Interviewer: Which surface of the target does this binder cover? The target is a MarR family winged helix-turn-helix transcriptional regulator from Lactobacillaceae, and the design is a 73-residue minibinder.

Target sequence: MQQLVPEYNKAMAKKFTSVPVTPSQAELLMSLDKNGSQKISELAQHLNMVDSNVSNICSRLEKLHYVERVRQRTDQRVVKIHLTPLAQKQVVNLKLEEEKFVEQMNRLISPVEIDSVNAGLTRLNQLLVQLNQKIEMEEITK

Starting binder: SSFFFSILRRRPGSSVARFGENAEAVTENILDILRRRYGVGPEGLEEARQILDAAFFRLFERVVRRSRRALRQ

Computed backbone of the complex, before any changes:
Amino acid sequence: MQQLVPEYNKAMAKKFTSVPVTPSQAELLMSLDKNGSQKISELAQHLNMVDSNVSNICSRLEKLHYVERVRQRTDQRVVKIHLTPLAQKQVVNLKLEEEKFVEQMNRLISPVEIDSVNAGLTRLNQLLVQLNQKIEMEEITK
Amino acid sequence: SSFFFSILRRRPGSSVARFGENAEAVTENILDILRRRYGVGPEGLEEARQILDAAFFRLFERVVRRSRRALRQ
């Protein structure tokens, strides 16, 4: 189990990035690019992470010189995370790599093959939704 | 959620994006069943998520492989 996860993450890193960041680090950088400078709590909300996890990721990115913590002039208790100019360049590269990957997948994938799989997954998800609704009703009536 | 499947969803409306959406939805519903019905704790749910992510990645690779075989001349 745990050995499969490291191999999966390694394969993902090889396929998607010339930038030496983890997937979580990439997500955080992309959020800063999309939404601008943010407090830890705002990043946590946007990334669906707890504040401590976000703070740890920010600390590692700070060591890479990709982000900085900046106190606000109007309230020095407020600290926002900023992308550095170095990270802005790396985000551009990440976006280009992602766009090339998606374009390659759209060219390589047969509509017949992927639509068949999508139909099966849609049916499976409908069954799972029904099961979750039944479980929820059982919990309420206990 | 899987970073790989979030990348696939960047072009909404495509069949590739739909695969990413379906993978995430199936994963979340399975994790809900494990938590609610089987009492699986946070560490077990994270482990199950990683197993499901790997399984969907292999399924996507199979789709790519079958697609290349179908298009080859």

Designer: It covers a broad, mostly helical surface. Binder helix 1 lies against the target's M12, P23 and F101, near the acidic E27 and E98. Helix 2 follows a hydrophobic stripe on the target from I114 through L121 and L128 to I135, and helix 3 reaches both target Y8 and the stretch from M105 to L121. All the structures and binding outcomes here are computational estimates, with no measurement behind them.

Interviewer: What does the binder mutation S15H do?

Designer: It is predicted to be neutral, so the starting design remains the running best. On helix 2, histidine keeps serine's contact with target I114 and the hydrogen bonds to D115 and N118. It also reaches target P111, and binder R18 gains a salt bridge to D115, without evident benefit.

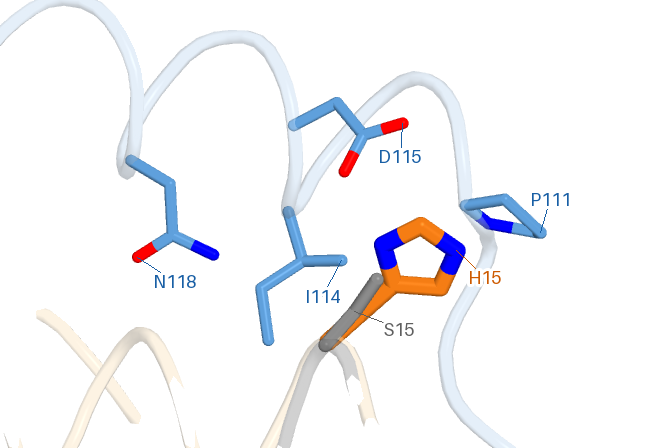
S15H near target P111, I114, D115 and N118, with the old side chain gray, the new one orange and target residues blue. The close-ups each come from a single predicted structure, whose polar contacts are dashed; the text follows the consensus of the predictions, so the two can differ.

Interviewer: What about R66M with L71V?

Designer: The pair is predicted to make little difference and is not kept. Both sit toward the end of helix 3. Methionine rests against target E113 as arginine does, while position 71 goes from grazing target L108 to having no consistent partner.

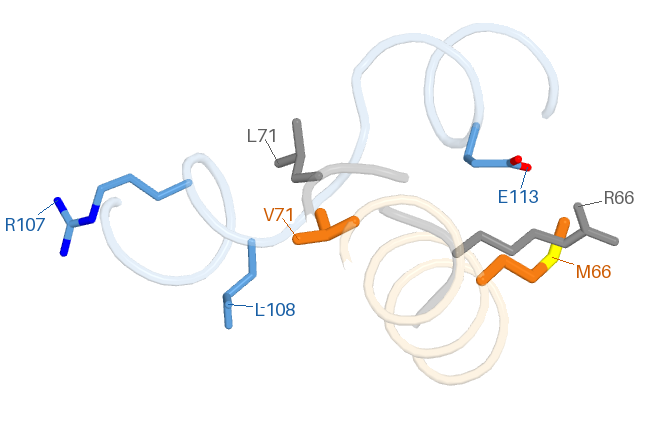
R66M and L71V with target R107, L108 and E113.

Interviewer: And R18M with F56R?

Designer: This candidate is predicted to destabilize the complex severely. In the running best, binder R18 touches target N118 and binder F56 meets target L121. The mutant cannot be placed reliably, so its contacts are unknown. A charge beside that leucine is a plausible cause, but the two mutations are not separated.

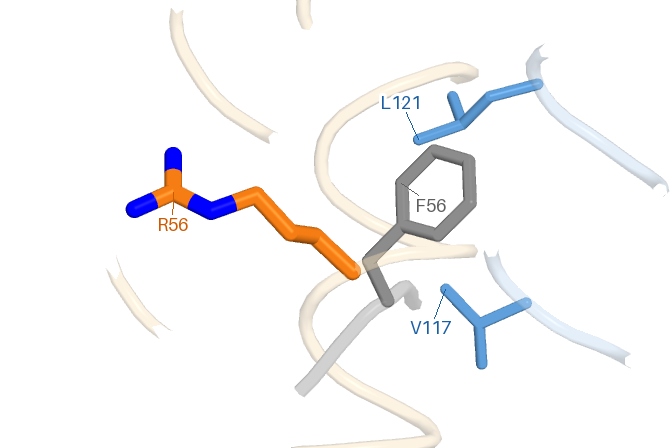
F56R beside target V117 and L121.

Interviewer: How does V26I fare?

Designer: Predicted stability is essentially unchanged, and valine stays. From helix 2, it nestles against target L124, N125 and L128. Isoleucine keeps those neighbors and adds L121, suggesting room for an extra carbon but no need for it.

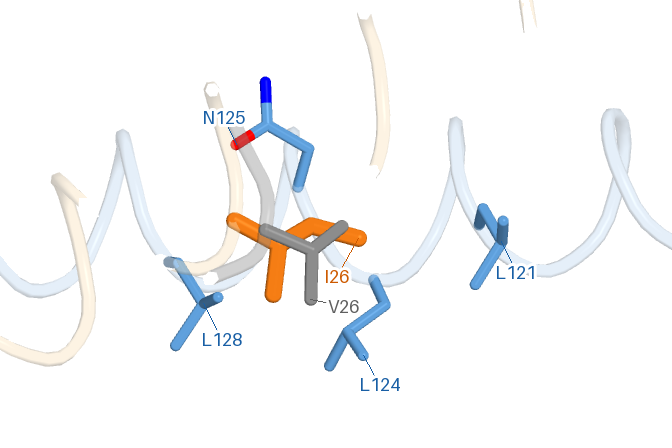
V26I among target L121, L124, N125 and L128.

Interviewer: What happens with S6R and S14T?

Designer: Together they are predicted to stabilize the complex, and this candidate becomes the running best. Binder S6 on helix 1 has no steady partner, whereas arginine forms salt bridges with target E27 and E98. In the following loop, threonine firms up a marginal contact with target N106. Binder R10 also gains a salt bridge to target E99 and packing against E98 and V102. A long, positive side chain suits this acidic patch, though either mutation could contribute.

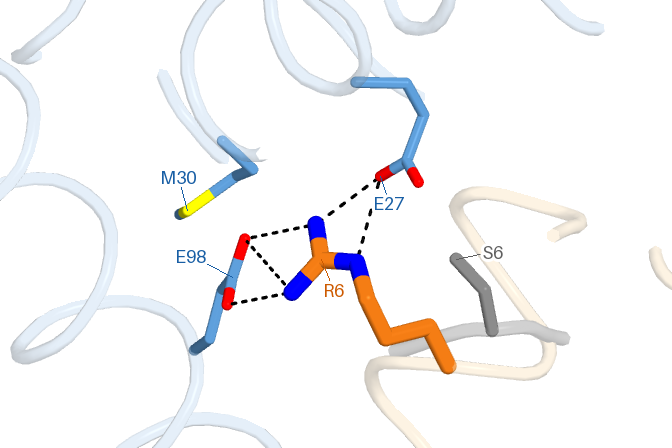
S6R with target E27, M30 and E98.

Interviewer: What does F57M do on that background?

Designer: It is predicted to be deleterious. The phenylalanine on helix 3 lies among target Y8, A11, M12 and K15, and methionine trades them all for V5. Binder F3 also loses contact with target M12 and A26. Both side chains are hydrophobic, so the ring's broad, rigid shape probably matters.

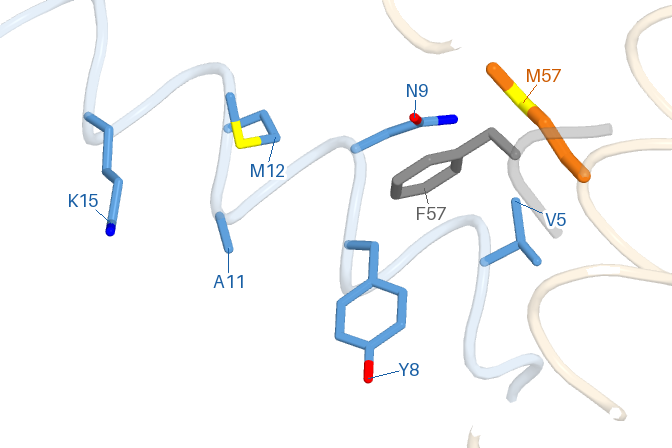
F57M near target V5, Y8, A11, M12 and K15.

Interviewer: How about F3L with R10I?

Designer: These helix 1 mutations are predicted to destabilize the complex. Leucine retains target M12 and E27 but gives up the ring's contacts with F16, P23 and A26. Isoleucine still touches target E98 and V102 but cannot form arginine's salt bridges to E98 and E99. Binder R6 loses its bridge to E27 too. Reduced packing, lost charge pairing or both could be responsible.

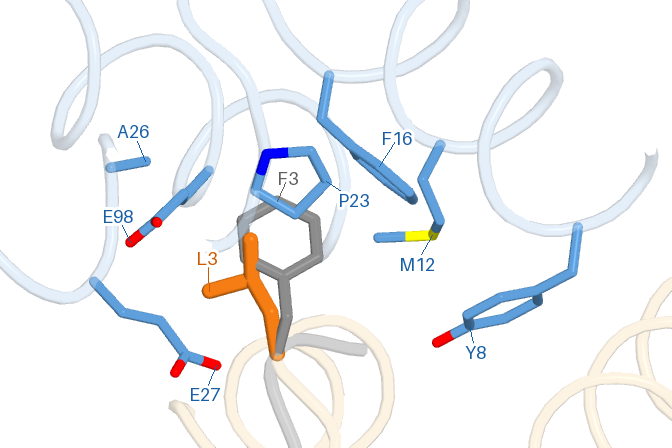
F3L with target M12, F16, P23, A26 and E27.

Interviewer: And R36K?

Designer: The prediction is neutral, so arginine is retained. At the end of helix 2, it touches target I135 and pairs with E139, while lysine pairs with E136 instead. With several glutamates nearby, one salt bridge may substitute for another.

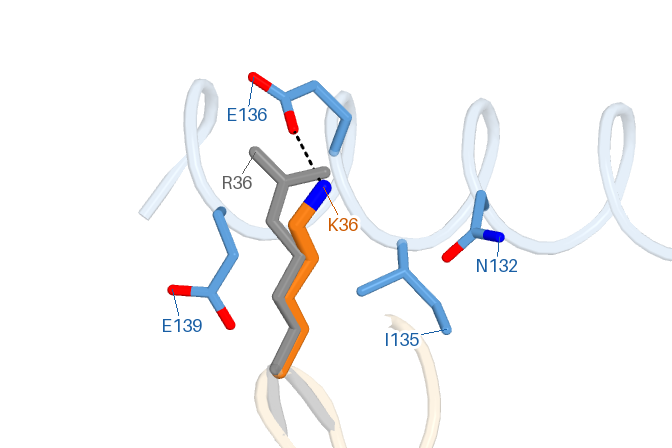
R36K near target I135, E136 and E139.

Interviewer: What comes of R6Q?

Designer: Glutamine is predicted to be deleterious. It only brushes target E27, and the salt bridges to E27 and E98 disappear. Binder F3, F4 and I7 each lose some packing as well. Because T14 is still present, this candidate shows that R6 itself contributes to the prediction, probably through its charge and reach.

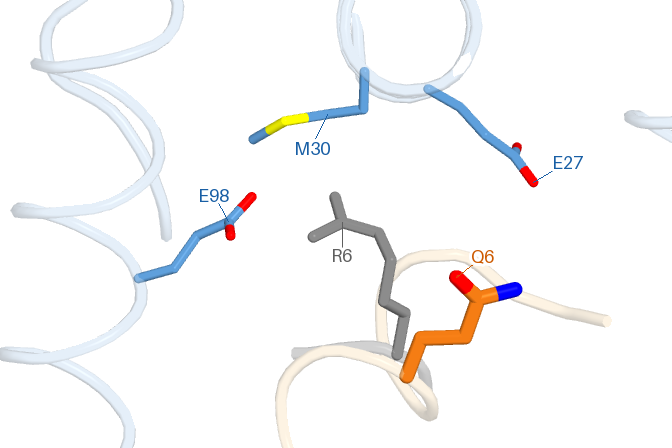
R6Q beside target E27, M30 and E98.

Interviewer: What about L8N with V26E?

Designer: That combination is predicted to be strongly deleterious. In the running best, binder L8 just skims target F101 and V102, while V26 sits against target L124, N125 and L128. No dependable arrangement emerges for the mutant. Position 26 tolerates isoleucine, so burying a carboxylate among leucines is a likely problem, although L8N may share the blame.

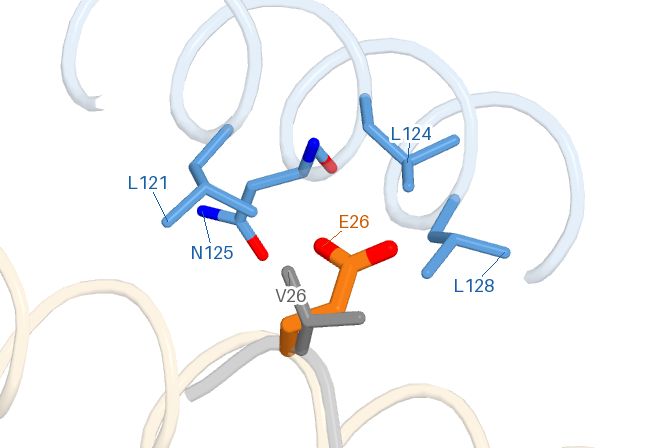
V26E among target L121, L124, N125 and L128.

Interviewer: How do R6M and I51L fare together?

Designer: They are predicted to destabilize the complex. Methionine makes only a glancing contact with target E27 and neither of arginine's salt bridges. On helix 3, position 51 loses its faint contact with target L4 and V5. The result resembles R6Q, suggesting that length without charge is insufficient, though an effect of I51L cannot be excluded.

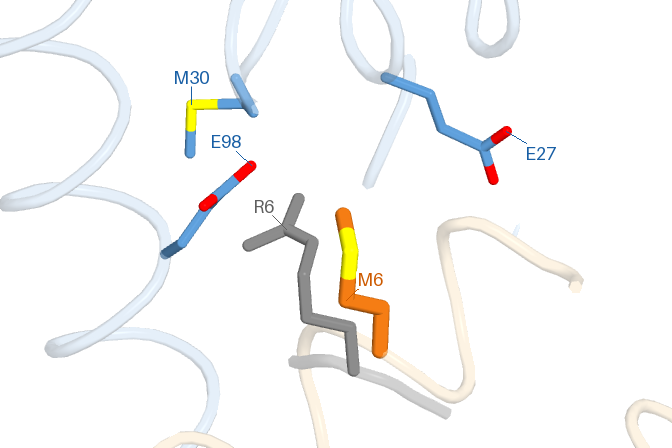
R6M with target E27, M30 and E98.

Interviewer: And R6E?

Designer: It is predicted to be deleterious. Glutamate makes no lasting target contact where arginine bridges E27 and E98, and binder F3 loses target M12, F16 and P23. Repulsion is possible, but uncharged glutamine also falls short, so the missing positive charge is the simpler shared explanation.

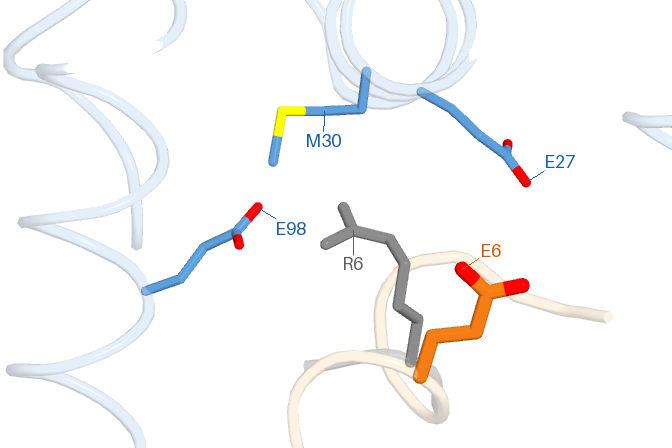
R6E near target E27, M30 and E98.

Interviewer: What does R68M do?

Designer: This helix 3 mutation is predicted to destabilize the complex. Both side chains lie against target L108, so the local contacts do not explain it. Elsewhere, binder R6, E46 and V63 lose packing with target E27, N53 and I109, respectively, but the connection is unclear.

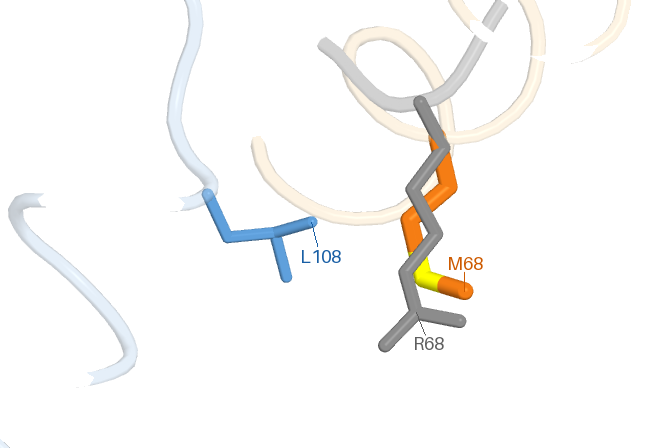
R68M beside target L108.

Interviewer: How about L59W?

Designer: Tryptophan is predicted to be neutral and is not carried forward. This helix 3 position shifts its contact from target V117 to L121, and binder F19 picks up target I114. The hydrophobic stripe appears to accommodate the larger side chain without rewarding it.

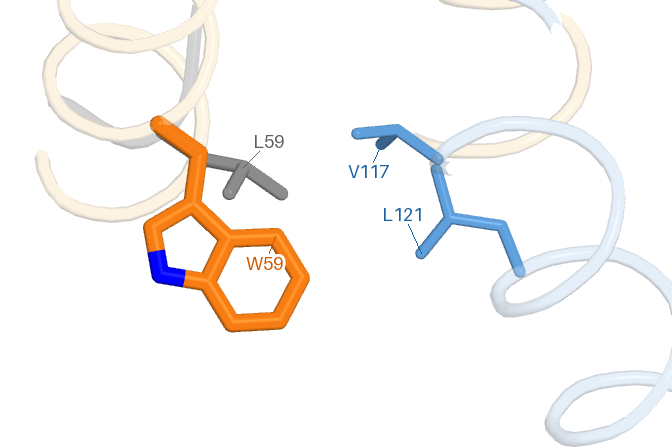
L59W with target V117 and L121.

Interviewer: What happens with R58F?

Designer: It is predicted to be beneficial, and it joins S6R and S14T in the running best. Arginine on helix 3 contacts only target L4, whereas phenylalanine reaches L4, E7 and Y8. The ring plausibly covers the leucine and tyrosine more fully. Binder E61 also gains a salt bridge to target K15, and binder S1 a backbone hydrogen bond to target L47, so some benefit may be indirect.

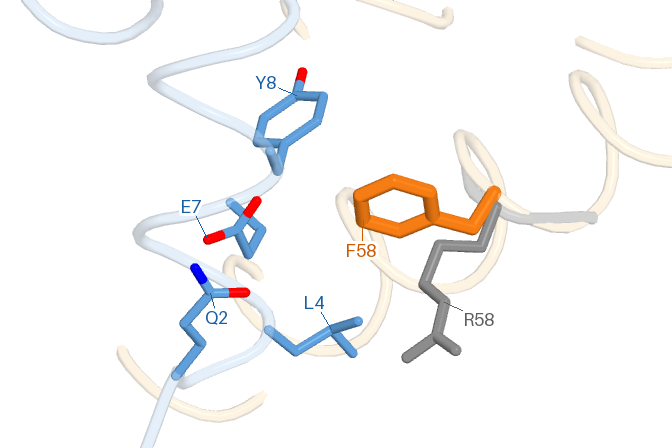
R58F near target L4, E7 and Y8.

Interviewer: And F4K with R49W?

Designer: The pair is predicted to destabilize the complex greatly. Binder F4 on helix 1 fits among target Y8, M12 and F101, of which lysine keeps only M12. On helix 3, tryptophan retains just a trace of arginine's contact with target N48. Placing a charge in an aromatic cluster seems the likelier cause, but neither mutation is assessed alone.

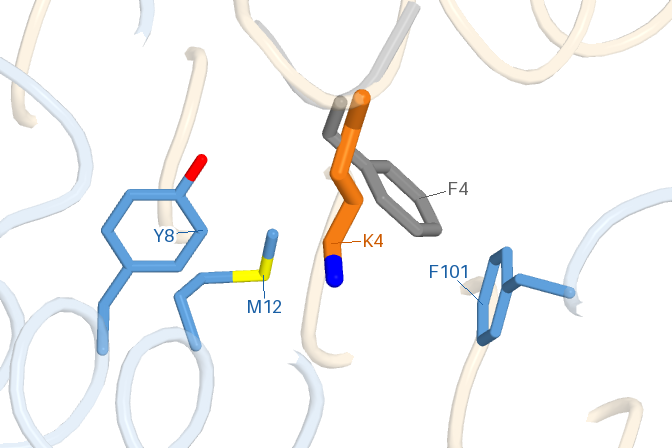
F4K among target Y8, M12 and F101.

Interviewer: What does Q50S do?

Designer: It is predicted to leave stability about the same, and the running best stands. Serine touches target V5 from helix 3 as glutamine does, so the longer amide seems dispensable. Binder V26 loses a backbone hydrogen bond to target N125 at no apparent cost.

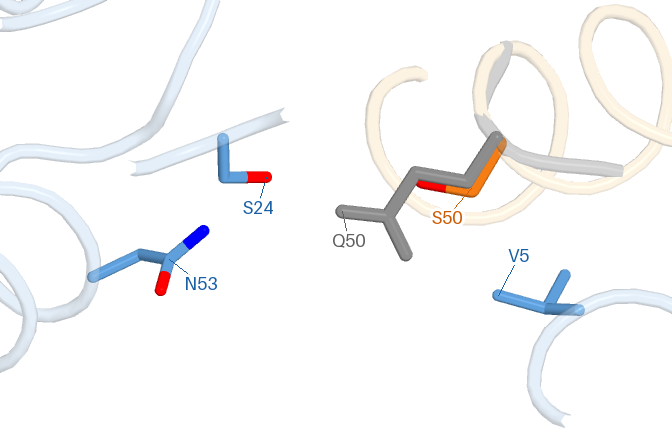
Q50S with target V5, S24 and N53.

Interviewer: How does I33T fare?

Designer: Threonine is predicted to be neutral, so isoleucine stays. Packing against target L131 and I135 gives way to a hydrogen bond with N132, which binder D32 now touches too. The new polar contact may offset the lost hydrophobic ones on this part of helix 2.

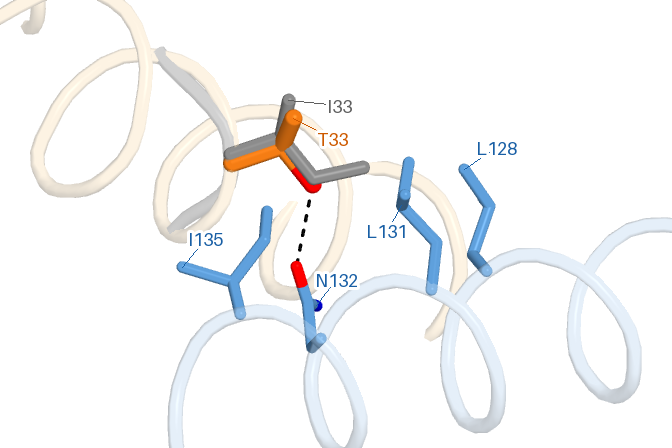
I33T near target L128, L131, N132 and I135.

Interviewer: Which design is best overall?

Designer: The one carrying S6R, S14T and R58F. It is predicted to form a far more stable complex than the starting design, and its interface is modelled with confidence.

Final binder: SSFFFRILRRRPGTSVARFGENAEAVTENILDILRRRYGVGPEGLEEARQILDAAFFFLFERVVRRSRRALRQ

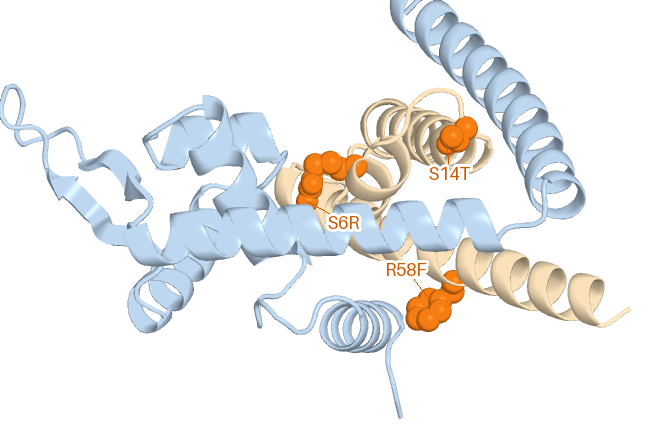
The whole final complex, with the target pale blue, the binder pale orange and the side chains from S6R, S14T and R58F as orange spheres.

Interviewer: So what does this target want from a binder?

Designer: The predictions favor positive charge facing the target's E27, E98 and E99. Arginine at binder position 6 has the clearest support, since glutamine and glutamate each do worse, and R10 pairs with the same patch.

They also favor aromatic rings against the target's N-terminal helix, around L4, Y8 and M12. Binder F57 outperforms methionine and F58 outperforms arginine. F3 and F4 look worth keeping too, although that evidence comes from paired mutations.

Along the target's stripe from L121 to L128, the predictions favor nonpolar partners: valine or isoleucine at binder position 26, and the existing phenylalanine at 56. Charges at binder positions 4, 26 and 56 are best avoided, as each appears in a pair with a large predicted loss. Binder R68 is preferred over methionine for unclear reasons. There is more freedom at positions 15, 33, 36, 50, 59, 66 and 71, where the substitutions considered leave predicted stability much the same.